The target was ribosomal protein S18-alanine N-acetyltransferase from Gammaproteobacteria.

Target sequence: MSQPNDGVEPQLRAARAADLPILQVLEALFPGDRLSPRQLRHHLGNPHAVMRVIETDYTLAGYSLLLTRSGSHAGRLYSIAVAPAFRGQGLGKRLLDDVAAQARARGCRELRLEVREDNETAIRLYRNYGFSLLERRPSYYQDGTDALRFRLDIASG

Starting minibinder sequence: MKLDLEELAKKLEEFVKKEAKRLGGEVESVKIYKVEKQKGGPEDNPVYLVSFKLKVKGKEKPISAFAWKNEDGEWEFRFSPDSGFVEFIRDLQ

Predicted starting complex, target first:
């Protein structure tokens, strides 16, 4: 029987303005994401952005960025990342569970996202979680790579 | 603003000692050997990667931590995700 939290179990929380410096560094360490320092600062203060962190007492293990809009039933998962040292521990699923809960709380009935067609690891995470392919957008990225658009129904309806 | 290496070293040692103690470890020394300003950090409040040798029970391990100043001007630290800090302390217990 495991003991209560000894500080090594990852825990979710809302990102804070004080996290900005480390989030900027971590975003730069995960190539393929294009969230600039200005965008990070903007979204930390943006009431339509939900930025979450999953961390231990000792280090940051991952983060997510959900974008919403008033009057829309669709939330957009803009960014999700898990530090390599924490991969294989189910944190991607925990972040997705959290994103879905945050979106439901804001009236969303579905989640949408776009992912590079060559990002096999992320595609597998989304499919295993229950996302369905909505469409392929040819030459979506500047290097000519297609985007896959996925959708997840987060409400019965 | 110029980096105050003496203050950084003092605060890093305090941080590392506190976190090691939570895991049952007693720190013998913390010796910084490299400090690198990180790309992507804020221009006016840089994030540094601080590399140091951590000594516990006669064993040394290179560890790294991110360091930056918060809104109150106090140093904040987070071990880098790949540092191996927790494993190092626990393997010595």
């Amino acid at each position: 029987m495991s003991q209560p939290n000894d500080g090594v179990e990852p825990q979710l929380r809302a990102a804070r303005a004080a996290d900005l410096p480390i989030l900027q560094v971590l975003e730069a360490l995960f190539p393929g994401d294009r969230l600039s320092p200005r965008q990070l600062r903007h979204h930390l203060g943006n009431p339509h952005a939900v930025m979450r962190v999953i961390e231990t007492d000792y280090t940051l293990a991952g983060y997510s960025l959900l974008l919403t809009r008033s009057g829309s039933h669709a939330g957009r998962l803009y960014s999700i990342a898990v530090a390599p040292a924490f991969r294989g521990q189910g944190l991607g699923k925990r972040l997705l569970d959290d994103v879905a809960a945050q979106a439901r709380a804001r009236g969303c009935r579905e989640l949408r996202l776009e992912v590079r067609e060559d990002n096999e690891t992320a595609i597998r995470l989304y499919r295993n979680y229950g996302f369905s392919l909505l469409e392929r957008r040819p030459s979506y990225y500047q290097d000519g790579t297609d985007a896959l658009r996925f959708r997840l129904d987060i409400a019965s309806g | 603003m110029k980096l105050d290496l003496e203050e950084l070293a003092k605060k890093l040692e305090e941080f590392v000692k506190k976190e090691a103690k939570r895991l049952g470890g007693e720190v013998e020394s913390v010796k910084i050997y490299k400090v690198e300003k990180q790309k992507g950090g804020p221009e006016d409040n840089p994030v540094y990667l601080v590399s140091f040798k951590l000594k516990v029970k006669g064993k040394e391990k290179p560890i790294s931590a991110f360091a930056w100043k918060n809104e109150d001007g106090e140093w904040e630290f987070r071990f880098s995700p790949d540092s191996g800090f927790v494993e190092f302390i626990r393997d010595l217990q």

Binding was never measured, and every structure and outcome described here is a computed prediction.

## Mutant 1: G40V, G41A and K53Y

Together, G40V, G41A and K53Y improved predicted binding over the starting design. In a binder loop, G40 had made a backbone hydrogen bond to target Q24, while G41 only grazed target Q24 and V25. Afterwards V40 packed against target Q24, and A41 took over the hydrogen bond and reached target P37. Binder position 53, in the second strand, had no lasting contact with either side chain.

The binder shifted, and its D44 gained a hydrogen bond to target Q24 and a salt bridge to target R41. Adding nonpolar side chains to the loop may have helped it cover the target, but no substitution was tested alone. All three were carried forward.

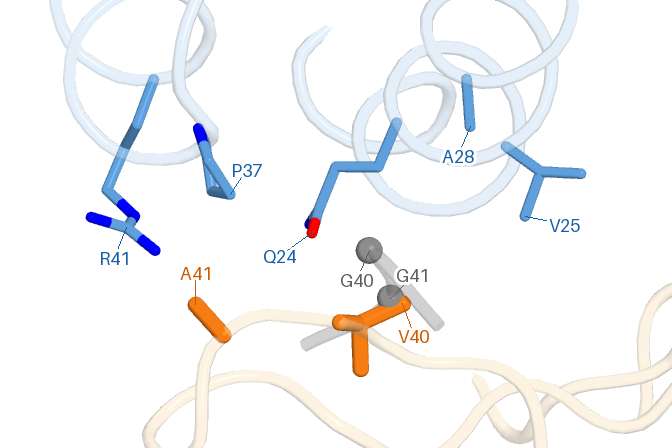
G40V and G41A, with old side chains in gray, new ones in orange, and target Q24, V25, A28, P37 and R41 in blue. Dashes in these pictures mark polar contacts in a single prediction; the description keeps to bonds found in a majority of the models.

## Mutant 2: E43N

Carrying E43N, the binder was predicted to attach more firmly than the best design so far. Its loop residue E43 had only brushed target R41, and N43 held no steady contact. Elsewhere, binder R22, L23 and R78 gained packing against target D57, Y58 and T59, respectively, while binder A41 lost its hydrogen bond. The contacts at position 43 did not explain the gain. E43N was kept.

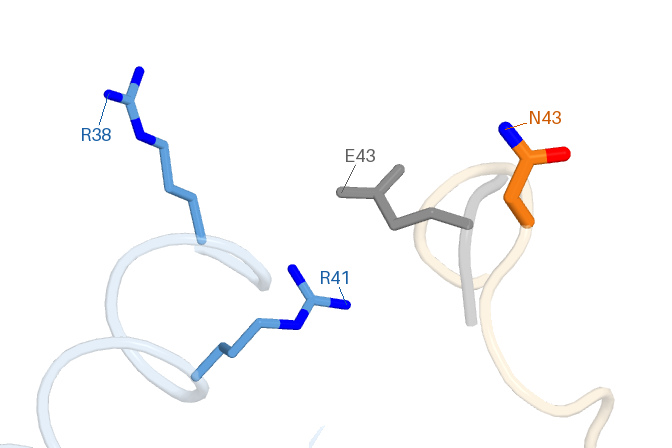
E43N, shown with target R38 and R41.

## Mutant 3: E19Q

The prediction was that E19Q strengthened binding. This residue in the binder's first helix lay against target Y58 both before and after. Glutamine keeps roughly the shape of glutamate without its charge, which may suit a spot next to the acidic target D57.

The binder also repositioned. Its F15 met target Y58, Q38 met target P21 and V40 met target L20, while its L23 left target Y58. The benefit could have come from this rearrangement too. The mutant became the best design so far.

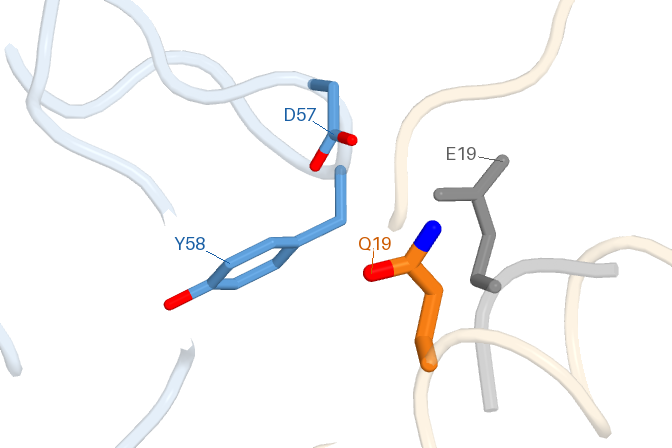
E19Q, shown with target D57 and Y58.

## Mutant 4: P81S

For P81S, predicted affinity was far lower than for the best design so far. Binder P81, in the loop after the fourth strand, had started out against target A83 and F86 but by now rested on I22, V25 and L26, a hydrophobic patch on a target helix. With serine, the binder could not be placed reliably. A small polar residue probably gave up both the nonpolar packing and the backbone restraint of the proline ring. P81 stayed.

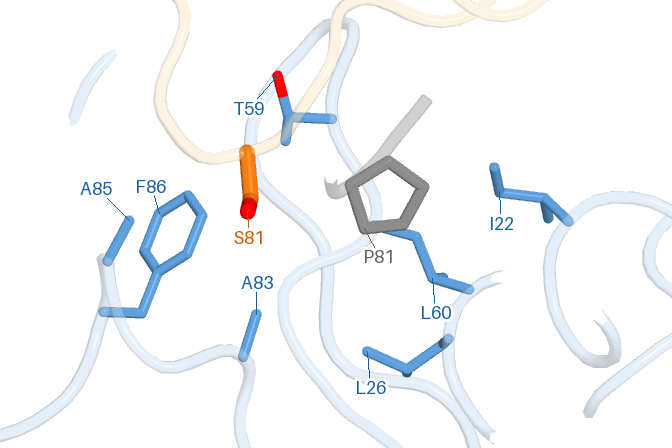
P81S, shown with target I22, L26, T59, L60, A83, A85 and F86.

## Mutant 5: F79I

The F79I substitution severely compromised modelled affinity. F79, in the binder's fourth strand, had packed against target Y58, paired with it backbone to backbone, and made a backbone hydrogen bond to target T59. Isoleucine preserved all of these, yet the binder moved, and its F15, Q38 and V40 lost the packing gained in mutant 3.

The local contacts did not account for so large a drop. A flat aromatic ring may have seated the strand in a way that a branched aliphatic side chain could not. F79 was retained.

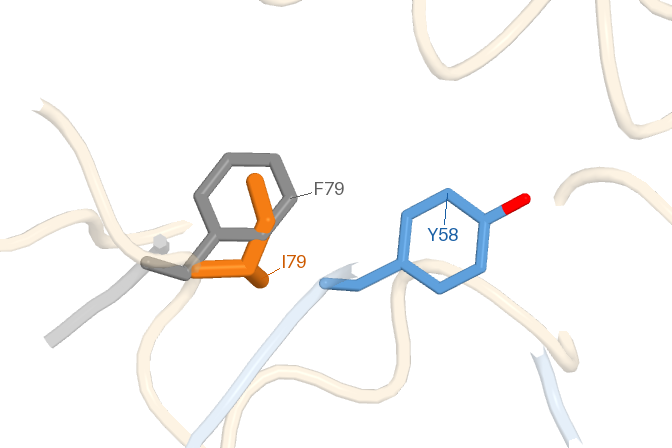
F79I, shown with target Y58.

## Mutant 6: R22Y, F66E and F79Y

Combining R22Y, F66E and F79Y greatly weakened predicted binding. Binder R22, in the first helix, had formed a salt bridge with target D57. Binder F66, in the third strand, had covered target P21, I22 and V25, and binder F79 had lain along target Y58 and T59.

No dependable arrangement of the complex emerged. Putting a carboxylate against a hydrophobic patch was a plausible cause, but the loss of arginine's charge or the added hydroxyl at position 79 could also have mattered. None of the three was kept.

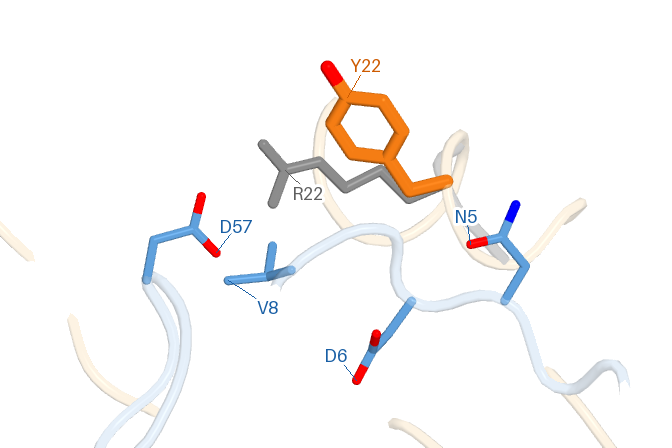
R22Y, with the mutant laid onto the earlier design's pose beside target N5, D6, V8 and D57.

## Mutant 7: P81Q

With P81Q, the binder was expected to attach far less firmly. Where proline had sat on target I22, V25 and L26, glutamine lay against target T59 and F86 and hydrogen-bonded to the backbone of target L60. The binder shifted, losing its R22 salt bridge and the packing of its Q38 and V40 on target P21 and L20. As with serine, a polar side chain seemed a poor replacement for the compact, rigid ring, even with a new hydrogen bond. The mutant was set aside.

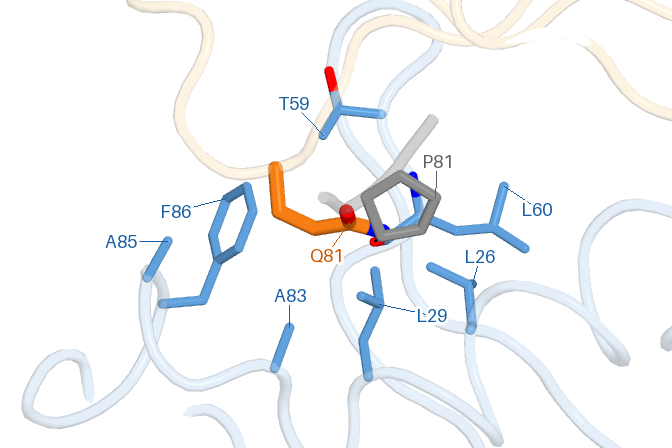
P81Q, shown with target L26, L29, T59, L60, A83, A85 and F86.

## Mutant 8: Q38E and F79P

Q38E with F79P was predicted to weaken binding sharply. Binder loop position 38 touched target P21 as either residue. Binder P79, however, only skimmed target Y58 and T59, and the backbone hydrogen bonds were gone. Binder E76 gained a salt bridge to target R16, while binder R22 lost its bridge to target D57.

Proline lacks an amide hydrogen and fits poorly in strands, so F79P was the likelier cause, although the two were not separated. Both were dropped.

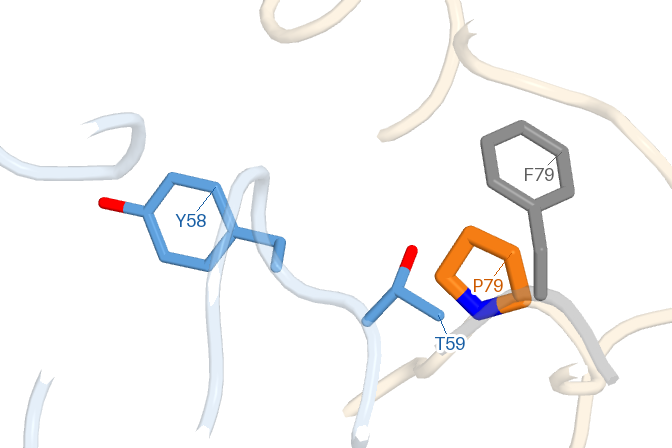
F79P, shown with target Y58 and T59.

## Mutant 9: V47W, R78Y and P81Y

For the mutant with V47W, R78Y and P81Y, computed affinity was far below that of the best design so far. Binder V47, in a loop, had contacted target A18 and P21, and binder P81 had occupied the helical patch. Binder R78, in the fourth strand, had formed a salt bridge with target E55 and hydrogen bonds to the target backbone.

The mutant's position on the target was too uncertain to read contacts from. The aromatic rings may have crowded the interface while removing arginine's polar interactions, but their separate effects were unknown. None was carried forward.

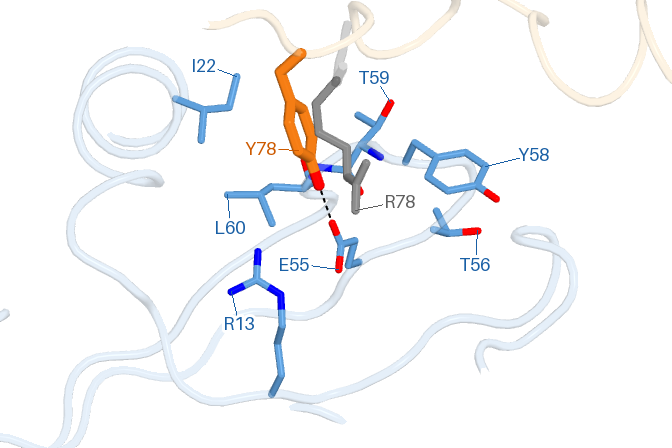
R78Y, shown with target R13, I22, E55, T56, Y58, T59 and L60.

## Mutant 10: D82L

The D82L substitution cut predicted affinity steeply. Binder loop residue D82 had rested against target V25. Leucine instead packed against target Y58 and made a backbone-to-backbone hydrogen bond with target D57. Binder V47 lost target A18, and binder R78 lost both target I22 and its hydrogen bond to the target D57 backbone. Although leucine might seem a natural partner for valine, it apparently favored another site at the expense of existing contacts. D82 remained.

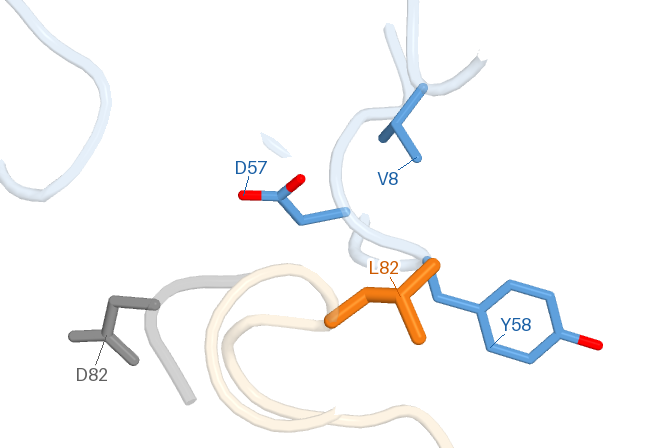
D82L, with the old binder laid onto the new pose beside target V8, D57 and Y58.

## Mutant 11: E87W

E87W weakened modelled binding. E87, in the binder's second helix, had scarcely reached target A85, whereas tryptophan packed against target F86. The binder moved, so that its Q38 and V47 met target V25, but its Q38 left target P21 and its V40 left target L20 and P21. The new aromatic contact seemingly did not repay the disturbance to that loop. The substitution was not kept.

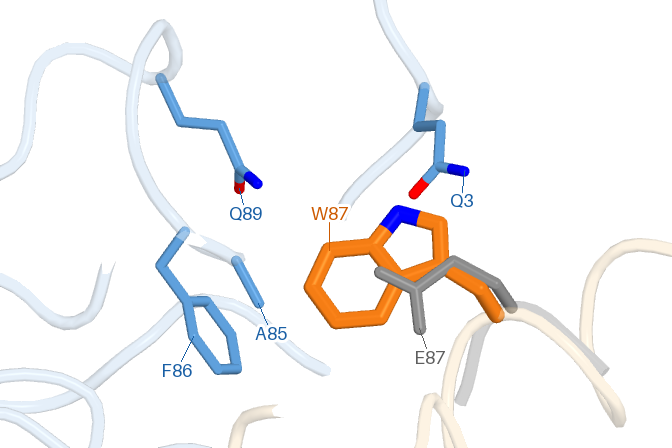
E87W, with the old binder laid onto the new pose beside target Q3, A85, F86 and Q89.

## Mutant 12: R78L

Carrying R78L, the binder was predicted to hold the target far less firmly. Its arginine had packed against target I22, D57, Y58 and T59, formed a salt bridge with target E55, and hydrogen-bonded to the backbone of target T56 and D57. With leucine, no trustworthy placement was found. This single substitution suggested that the site called for arginine's reach and charged tip, since leucine offers packing but neither a salt bridge nor side-chain hydrogen bonds. R78 was retained.

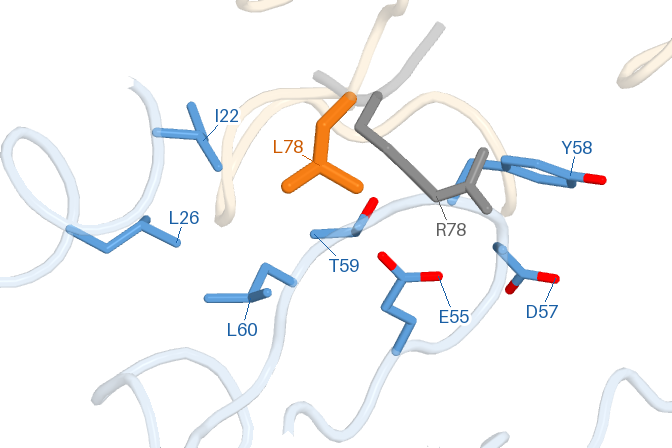
R78L, shown with target I22, L26, E55, D57, Y58, T59 and L60.

## Mutant 13: V40W

By the prediction, V40W strengthened binding. In the binder loop, valine had touched target L20, P21 and P37. Tryptophan kept target L20 and P37 and extended to target R38 and R41. Its broad ring probably suited this surface because it can lie against both nonpolar residues and arginine side chains.

Binder D82 also gained target L29, and binder V86 gained target D57. The improvement came even though binder R22 and R78 lost their polar interactions with target D57. This became the best design so far.

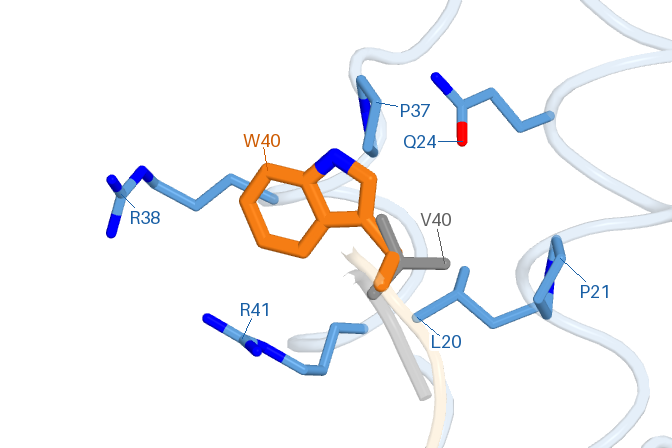
V40W, shown with target L20, P21, Q24, P37, R38 and R41.

## Mutant 14: F15E and P81H

With F15E and P81H, expected affinity was much lower than for the best design so far. F15, in the binder's first helix, had leaned on target Y58, and binder P81 on target I22, V25 and L26. The mutant had no well-defined position on the target. Both substitutions put polar groups where nonpolar rings had packed. The outcome agreed with the earlier replacements of P81, so it said little about F15E alone. Neither was kept.

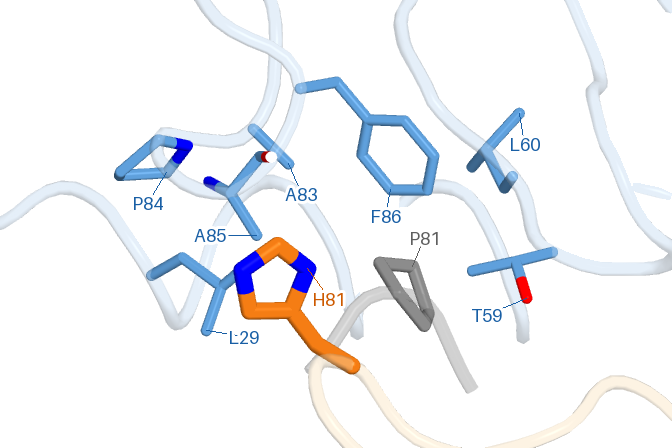
P81H, shown with target L29, T59, L60, A83, P84, A85 and F86.

## Mutant 15: F15I and F66E

The F15I and F66E pair badly compromised predicted affinity. It removed the binder's aromatic rings from target Y58 at position 15 and from target P21, I22 and V25 at position 66, and the complex could not be modelled with confidence. Both mutants containing F66E thus fared very poorly, consistent with a cost for burying charge on that helix, though F66E never appeared alone. Both phenylalanines stayed.

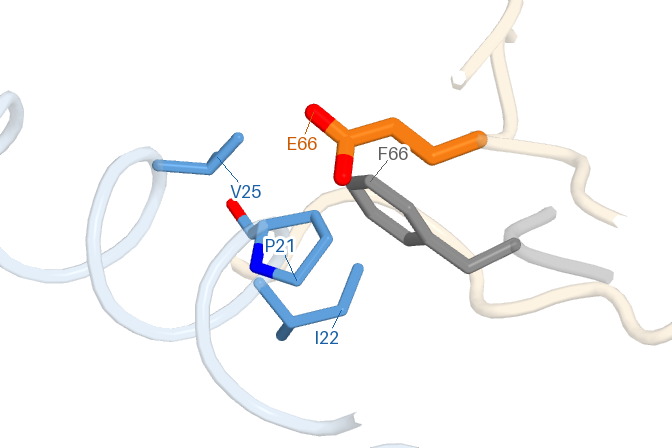
F66E, shown with target P21, I22 and V25.

## Mutant 16: A41G and N43E

A41G and N43E together improved predicted binding. Both restored starting residues in the binder loop. Position 41 only grazed target P21 before and after, and position 43 had no persistent contact, so the contacts offered no explanation. Since E43N had helped earlier, the loop's preferences may have changed with its surroundings, now including W40, or A41G may have outweighed a cost of N43E. Both were kept.

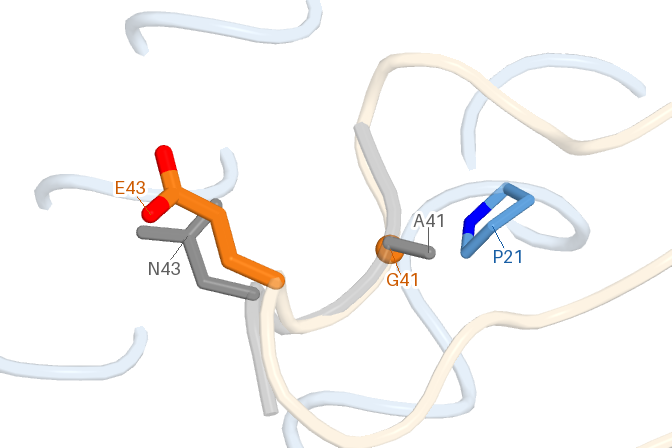
A41G and N43E, shown with target P21.

## The resulting design and the target's preferences

Mutant 16 was the best design overall, with far better predicted binding than the start. Its net substitutions were E19Q, G40W and K53Y, the last of which was never isolated and made no steady target contact.

Final sequence: MKLDLEELAKKLEEFVKKQAKRLGGEVESVKIYKVEKQKWGPEDNPVYLVSFYLKVKGKEKPISAFAWKNEDGEWEFRFSPDSGFVEFIRDLQ

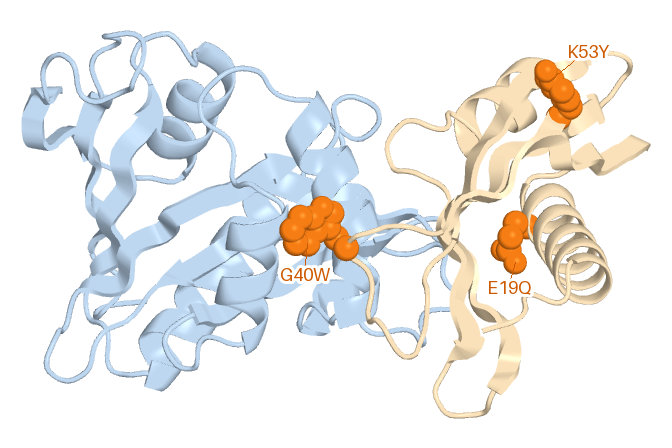
The whole final complex, with the target in pale blue, the binder in pale orange, and side chains that differ from the start as orange spheres.

The predictions favored a binder that covered the target's helical surface from A18 to L29 while pairing a strand with target Y58. The clearest preferences, each backed by a single substitution, were at binder positions 78, 79 and 81. These were a long, positive arginine reaching target E55, despite nearby target R13 and R16; a phenylalanine against target Y58, with its backbone free to hydrogen-bond; and a compact proline on target I22, V25 and L26.

Around that core, they favored a large aromatic side chain at binder position 40, against target L20, P37, R38 and R41. They also preferred neutral glutamine to glutamate at binder position 19, and aspartate to leucine at 82. Binder F15 and F66 appeared worth preserving as hydrophobic contacts, though that evidence came only from combined substitutions.

The predictions disfavored replacing binder R78, F79 or P81, and probably also placing charge on the target's hydrophobic patch. New contacts, as with P81Q, D82L and E87W, did not pay when they came at the cost of established packing on the target's helical surface.